User: What chemical problem does this site on Cas2, the CRISPR-associated endoribonuclease of Thermotoga maritima, pose for a nanobody?

Reply: Its strands and loops mix hydrophobic side chains with charged ones, so a binder must cover greasy surface without stranding charges away from water. Every structure and every verdict on binding here is a prediction from a modelled interface, not a measurement.

User: The target sequence is: MYVIMVYDVNEKRVAKILKIARKYLKWVQNSVLEGELSPGKYEKLKLEVSRLIDEKEDSVRFYVMDSQKVFNLETLGVEKGEDGFIF

The starting nanobody is: QVQLQESGGGLVQAGGSLRLSCAASGISLSFYILAWYRQTPGKQRERIAIILRTGYTSYVDSVKGRFTISRDDAKNTMYLQMNSLIPEDTAVYYCNLQEFSPTGVREFWGRGTQVTVSS

Numbering sequentially along each chain, how does the nanobody fare with tyrosine 56 to leucine, tyrosine 59 to phenylalanine and glycine 104 to aspartate?

Reply: This mutant underperforms the start in silico and has no reliable pose. In CDR2, Tyr56 originally lies against the target's Tyr2, Glu36 and Met65, while the other two positions only graze the target. Losing that ring may matter, but the mutations cannot be separated.

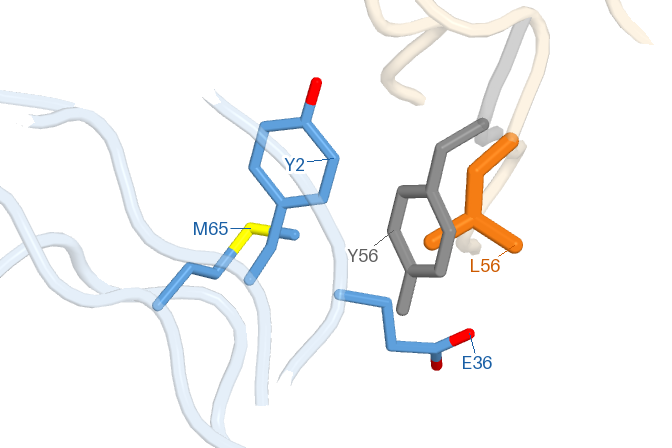
Tyrosine 56 to leucine near the target's Tyr2, Glu36 and Met65, with the old side chain gray, the new one orange and target residues blue. The close-ups each come from a single predicted structure, whose polar contacts are dashed; only those that persist from model to model count as bonds in the text.

User: What about arginine 53 to lysine with glycine 104 to aspartate?

Reply: The pair is expected to reduce affinity relative to the start. Arg53 in CDR2 hydrogen-bonds to the target's Gln29 and forms a salt bridge with Glu34. Lysine keeps the charge, but no dependable pose emerges, and the aspartate in CDR3 could equally be responsible.

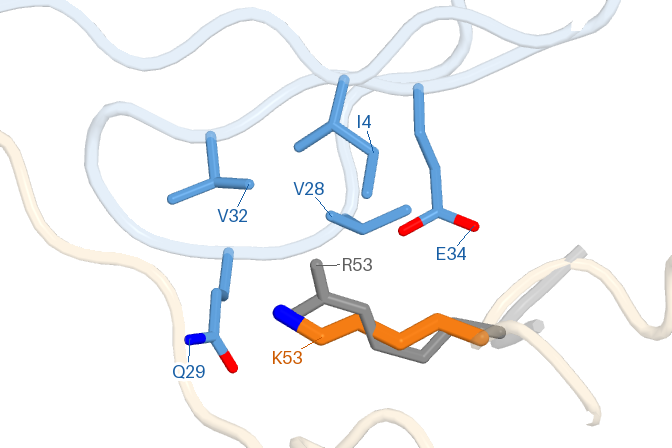
Arginine 53 to lysine near the target's Val28, Gln29 and Glu34.

User: And phenylalanine 31 to isoleucine, leucine 52 to phenylalanine, tyrosine 56 to phenylalanine and serine 58 to threonine?

Reply: This mutant far outperforms the start in silico, and all four mutations enter the running best. In CDR2, Phe52 keeps leucine's contacts with the target's Tyr2 and Phe71 and adds Met65, which Phe56 gives up. Thr58 touches Met65 and now Lys69, while CDR1 position 31 still only brushes Gln29. Fuller hydrophobic packing plausibly helps.

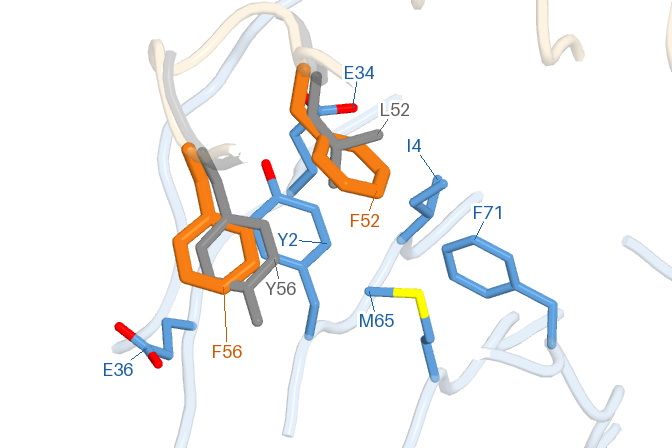
Leucine 52 and tyrosine 56, each to phenylalanine, near the target's Tyr2, Met65 and Phe71.

User: How about phenylalanine 52 to proline, arginine 53 to lysine, phenylalanine 100 to leucine and threonine 103 to asparagine?

Reply: A large drop in affinity is expected against the running best. Pro52 loses the target's Met65 and Phe71, Lys53 lacks the Glu34 salt bridge, and CDR3's Leu100 loses Phe85. Asn103 makes no lasting contact. Removing both rings probably leaves hydrophobic surface poorly covered.

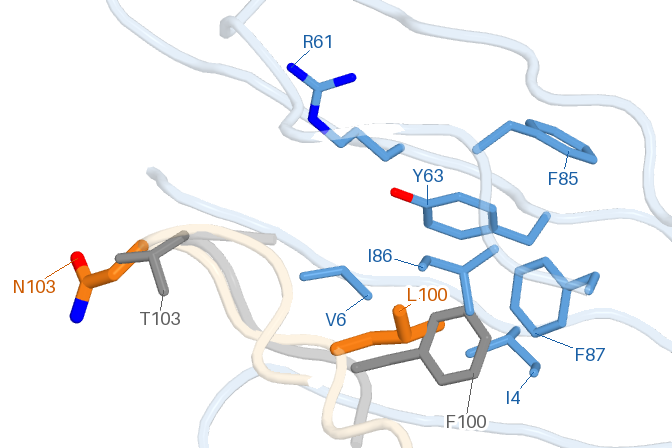
Phenylalanine 100 to leucine and threonine 103 to asparagine near the target's Arg61, Tyr63 and Phe85.

User: What of phenylalanine 56 to isoleucine, tyrosine 59 to glutamate, glycine 104 to arginine and valine 105 to tyrosine?

Reply: In silico, it badly underperforms the running best. Glu59 loses a backbone hydrogen bond to the target's Lys69, and Arg104 finds no steady partner. Ile56 and CDR3's Tyr105 keep their predecessors' partners, so contacts explain little of the drop.

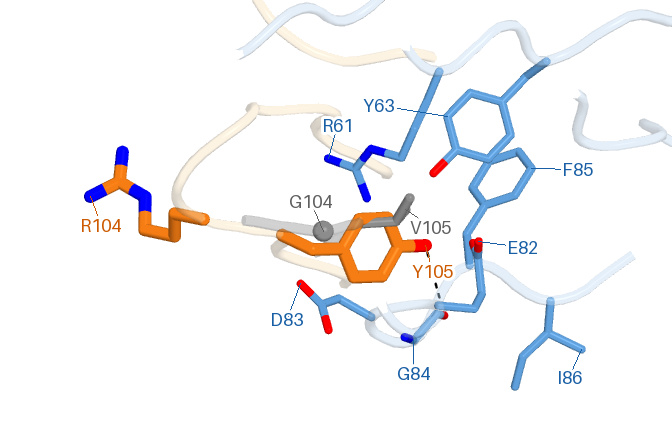
Valine 105 to tyrosine and glycine 104 to arginine near the target's Arg61, Glu82 and Phe85.

User: Suppose we take phenylalanine 52 to glutamate and threonine 54 to isoleucine?

Reply: That is expected to reduce affinity sharply, and the pose becomes uncertain. Glutamate would put a charge against the target's hydrophobic Met65 and Phe71, which is likely costly. Isoleucine also lacks the hydroxyl with which CDR2's Thr54 can hydrogen-bond to the target's Tyr2.

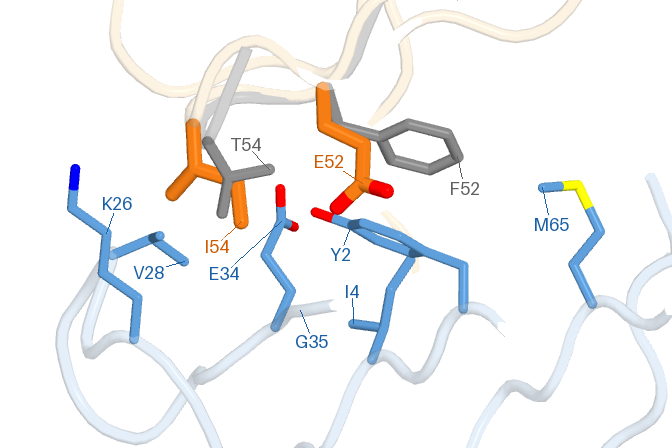
Phenylalanine 52 to glutamate and threonine 54 to isoleucine, laid onto the earlier pose near the target's Tyr2, Lys26 and Met65.

User: And isoleucine 33 to threonine, threonine 58 to aspartate and glutamate 99 to valine?

Reply: The mutant underperforms the running best by far in silico, with no trustworthy pose. Previously, CDR1's Ile33 meets the target's Ile4, Thr58 meets Met65 and Lys69, and CDR3's Glu99 hydrogen-bonds to Gln29. Polar groups replacing packing residues, and the reverse, may mismatch those partners.

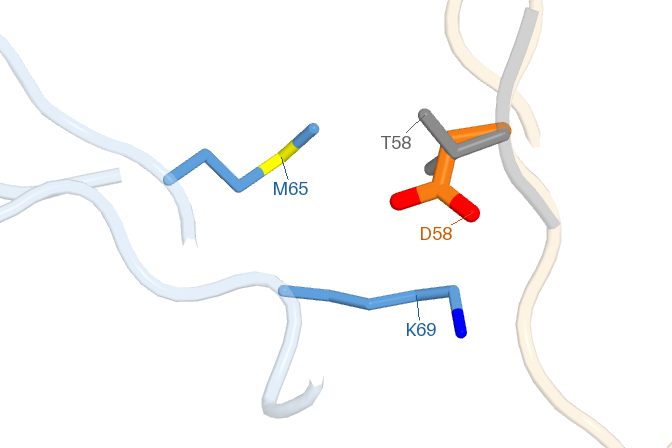
Threonine 58 to aspartate, laid onto the earlier pose beside the target's Met65 and Lys69.

User: What do phenylalanine 52 to tryptophan and phenylalanine 100 to lysine do?

Reply: Together they are expected to reduce affinity greatly, and the model cannot place the mutant confidently. Phe100 sits among the target's Ile4, Tyr63, Phe85 and Phe87, unpromising company for a charge. Tryptophan may also be too bulky at 52.

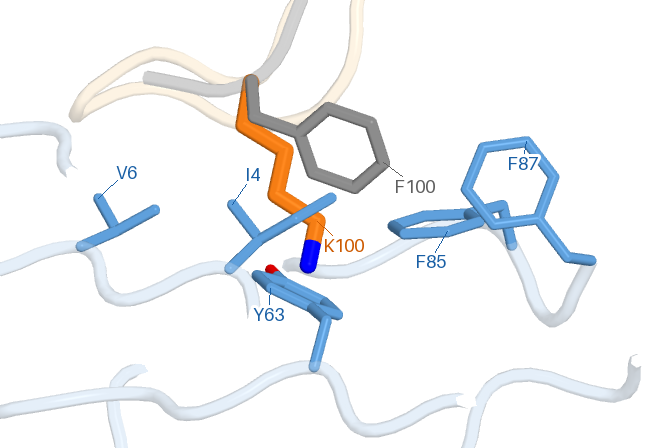
Phenylalanine 100 to lysine, laid onto the earlier pose among the target's Ile4, Tyr63, Phe85 and Phe87.

User: And phenylalanine 52 to glycine with glycine 104 to alanine?

Reply: It heavily underperforms the running best in silico. Gly52 loses the target's Met65 and Phe71 and scarcely reaches Tyr2, probably leaving a cavity. Ala104 loses only faint contacts, though it could constrain the loop.

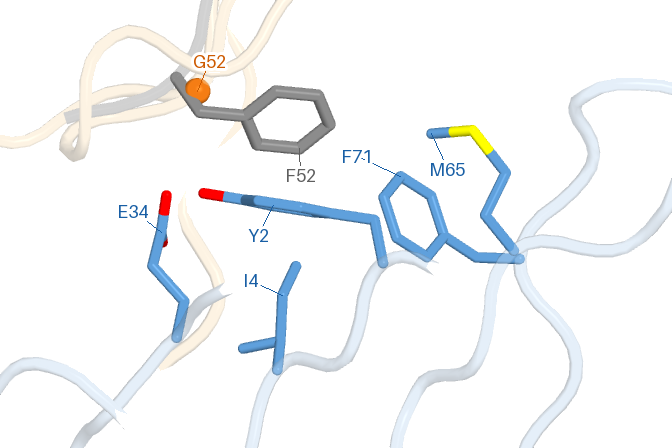
Phenylalanine 52 to glycine near the target's Tyr2, Met65 and Phe71.

User: How does isoleucine 31 to leucine do with serine 101 to glycine, proline 102 to arginine and threonine 103 to proline?

Reply: Expected affinity is about unchanged, so the running best stays. CDR3 loses its backbone hydrogen bonds to the target's Arg61 and its packing on Val6, while the binder's Ile33 gains the target's Phe87. Positions 31 and 103 remain marginal. This stretch of CDR3 seems adaptable.

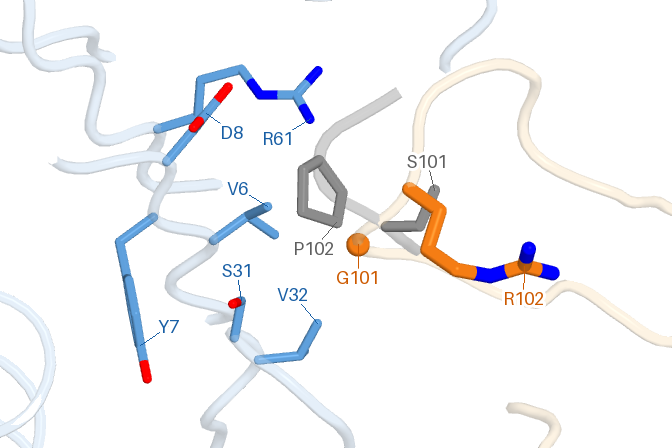
Proline 102 to arginine and serine 101 to glycine near the target's Val6, Val32 and Arg61.

User: What about threonine 54 to valine, threonine 58 to serine, tyrosine 59 to leucine and valine 105 to isoleucine?

Reply: This combination is expected to reduce affinity. Val54 loses the hydrogen bond to the target's Tyr2, Ser58 loosens from Met65 and Lys69, and Leu59 loses its backbone bond to Lys69. Ile105 adds the target's Tyr63 and Asp83, apparently without making up for CDR2.

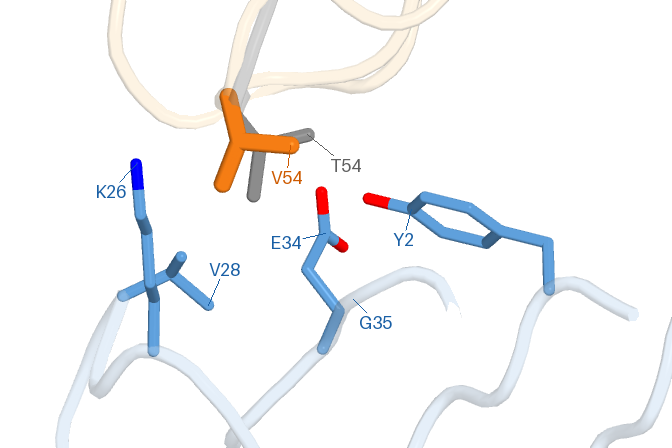
Threonine 54 to valine near the target's Tyr2, Lys26 and Glu34.

User: And isoleucine 33 to tryptophan, threonine 54 to leucine and threonine 103 to glutamate?

Reply: It ties with the running best in silico and is not kept. Trp33 adds the target's Val28, Val32 and Phe87, plus a hydrogen bond to Glu34. Leu54 trades its bond to the target's Tyr2 for a backbone bond to Glu34, and Glu103 stays peripheral. The binder's Arg53 salt bridge and Glu99 hydrogen bond vanish, so gains and losses may cancel.

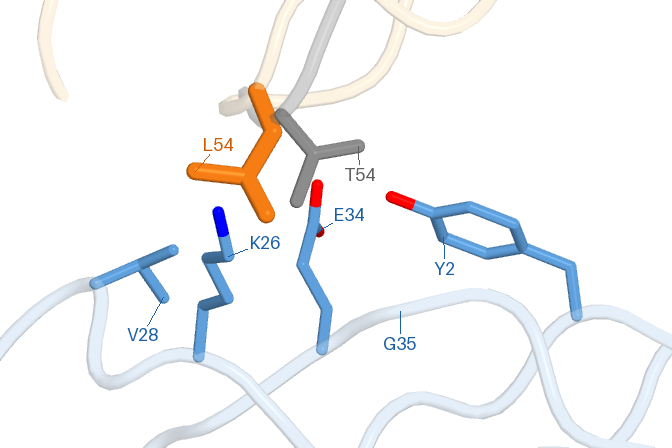
Threonine 54 to leucine near the target's Lys26, Val28 and Glu34.

User: Consider phenylalanine 52 to asparagine, threonine 54 to glycine, phenylalanine 100 to leucine and glycine 104 to arginine.

Reply: Those are expected to reduce affinity severely, and no convincing pose remains. The rings that cover the target's Phe71 and Tyr63 go, along with the hydroxyl facing Tyr2, probably stripping too much support at once.

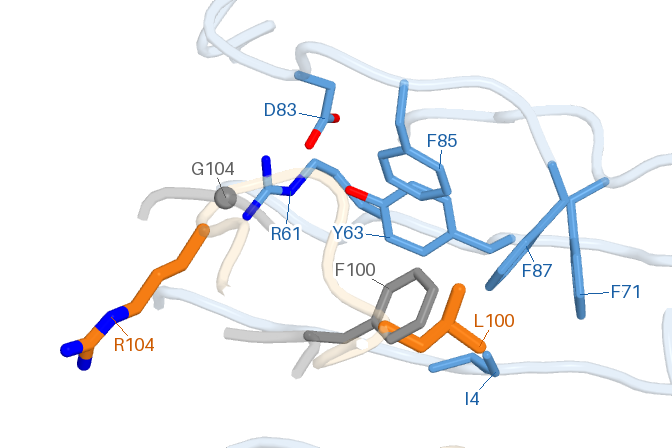
Phenylalanine 100 to leucine and glycine 104 to arginine, laid onto the earlier pose near the target's Arg61, Tyr63 and Phe87.

User: What about isoleucine 33 to valine and glutamine 98 to leucine?

Reply: The pair is expected to enhance affinity, and both join the running best. In CDR3, Leu98 packs against the target's Phe87, which glutamine only grazes, a plausible hydrophobic gain. Val33 withdraws from the target's Ile4 while Phe52 gains it. The binder's Val105 also reaches the target's Tyr63, and Glu99 loses its bond to Gln29.

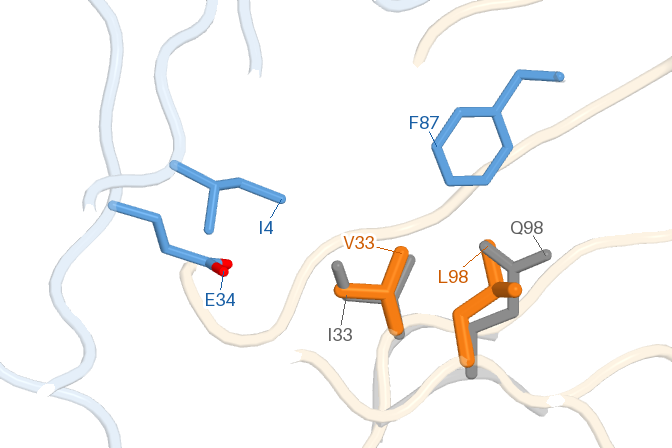
Isoleucine 33 to valine and glutamine 98 to leucine near the target's Ile4, Glu34 and Phe87.

User: And leucine 29 to valine, tyrosine 32 to asparagine and arginine 53 to alanine?

Reply: This mutant outperforms the running best in silico and replaces it. Ala53 gives up the salt bridge and the bond to the target's Gln29, but keeps Val28 and the backbone bond to Glu34. In CDR1, Val29 makes no steady contact, Asn32 brushes the target's Gln29, and Ile31 now packs against it and adds a backbone hydrogen bond. Smaller side chains may let CDR1 settle closer.

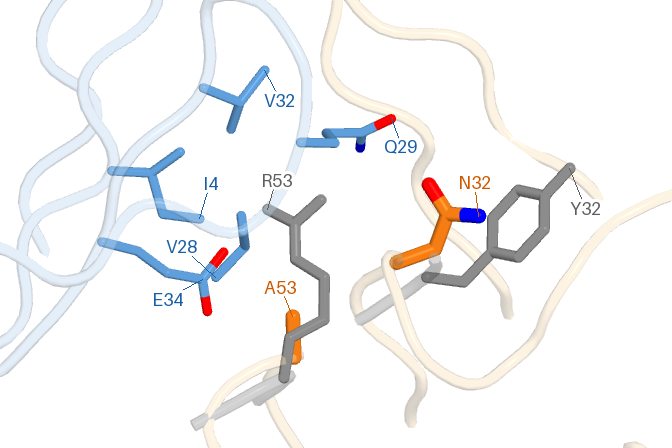
Arginine 53 to alanine and tyrosine 32 to asparagine near the target's Val28, Gln29 and Glu34.

User: How about phenylalanine 52 to tyrosine, phenylalanine 56 to tyrosine, tyrosine 59 to arginine and serine 101 to phenylalanine?

Reply: The mutant greatly underperforms the new running best in silico. Tyr56 gains a hydrogen bond to the target's Glu36, but Tyr52 loses Phe71 and Arg59 drifts from Lys69. Phe101 trades its backbone bond to the target's Arg61 for packing on Ile86. The binder's Thr58 and Phe100 lose Met65 and Phe87 respectively, suggesting disturbed packing across both loops.

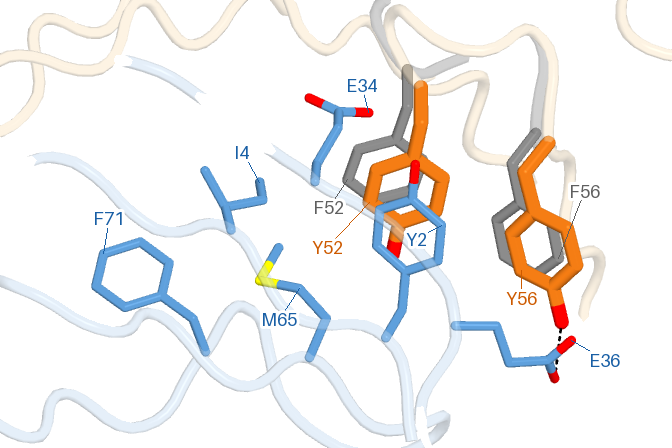
Phenylalanines 52 and 56, each to tyrosine, near the target's Tyr2, Glu36 and Phe71.

User: And isoleucine 31 to threonine, phenylalanine 100 to aspartate and glycine 104 to lysine?

Reply: Expected affinity falls steeply, with no settled pose. Aspartate would bring charge to the target's Ile4, Tyr63 and Phe87, a likely mismatch. Altering Ile31 beside the target's Gln29, or Gly104 near Arg61, may also contribute.

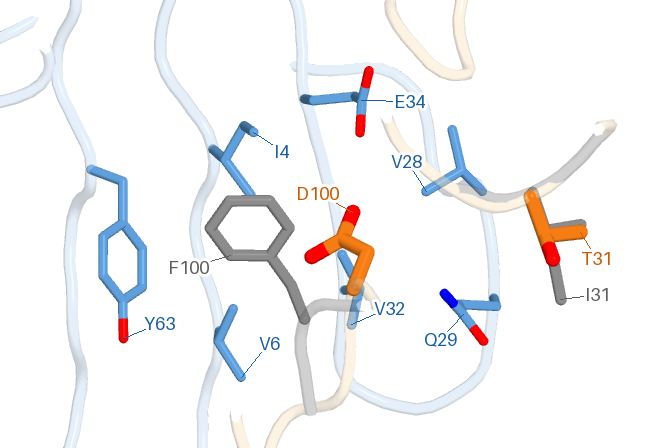
Phenylalanine 100 to aspartate and isoleucine 31 to threonine, laid onto the earlier pose near the target's Ile4, Gln29 and Tyr63.

User: Which design is best overall?

Reply: The one carrying Val29, Ile31, Asn32, Val33, Phe52, Ala53, Phe56, Thr58 and Leu98. It far outperforms the start in silico, with a confidently predicted interface.

Its sequence is: QVQLQESGGGLVQAGGSLRLSCAASGISVSINVLAWYRQTPGKQRERIAIIFATGFTTYVDSVKGRFTISRDDAKNTMYLQMNSLIPEDTAVYYCNLLEFSPTGVREFWGRGTQVTVSS

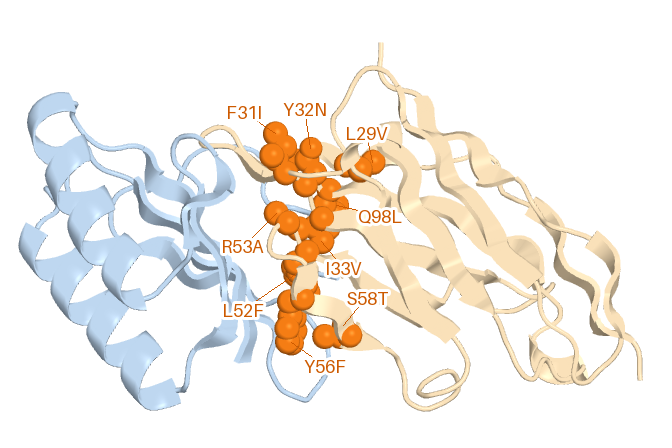
The final complex, with the target pale blue, the binder pale orange and side chains that differ from the start as orange spheres.

User: So what does this target want from a binder?

Reply: The predictions favor phenylalanine at binder position 52, against the target's Tyr2, Ile4, Met65 and Phe71, and at 100, against Ile4, Tyr63 and Phe87. Hydrophobic Phe56, Leu98 and Val105 extend that cover, with Thr58 on the target's Met65. Polar support comes from Thr54 bonding to the target's Tyr2, framework Arg47 to the backbone of Lys69 and Phe87, and the binder's backbone at 31, 53, 101 and 102. Position 53 can be small, without a salt bridge.

They disfavor charge or lost bulk at 52 and 100, and tryptophan or tyrosine at 52. Every mutant replacing Tyr59 or Gly104 also underperforms in silico. Since mutations always come in groups, each single-position preference remains an inference.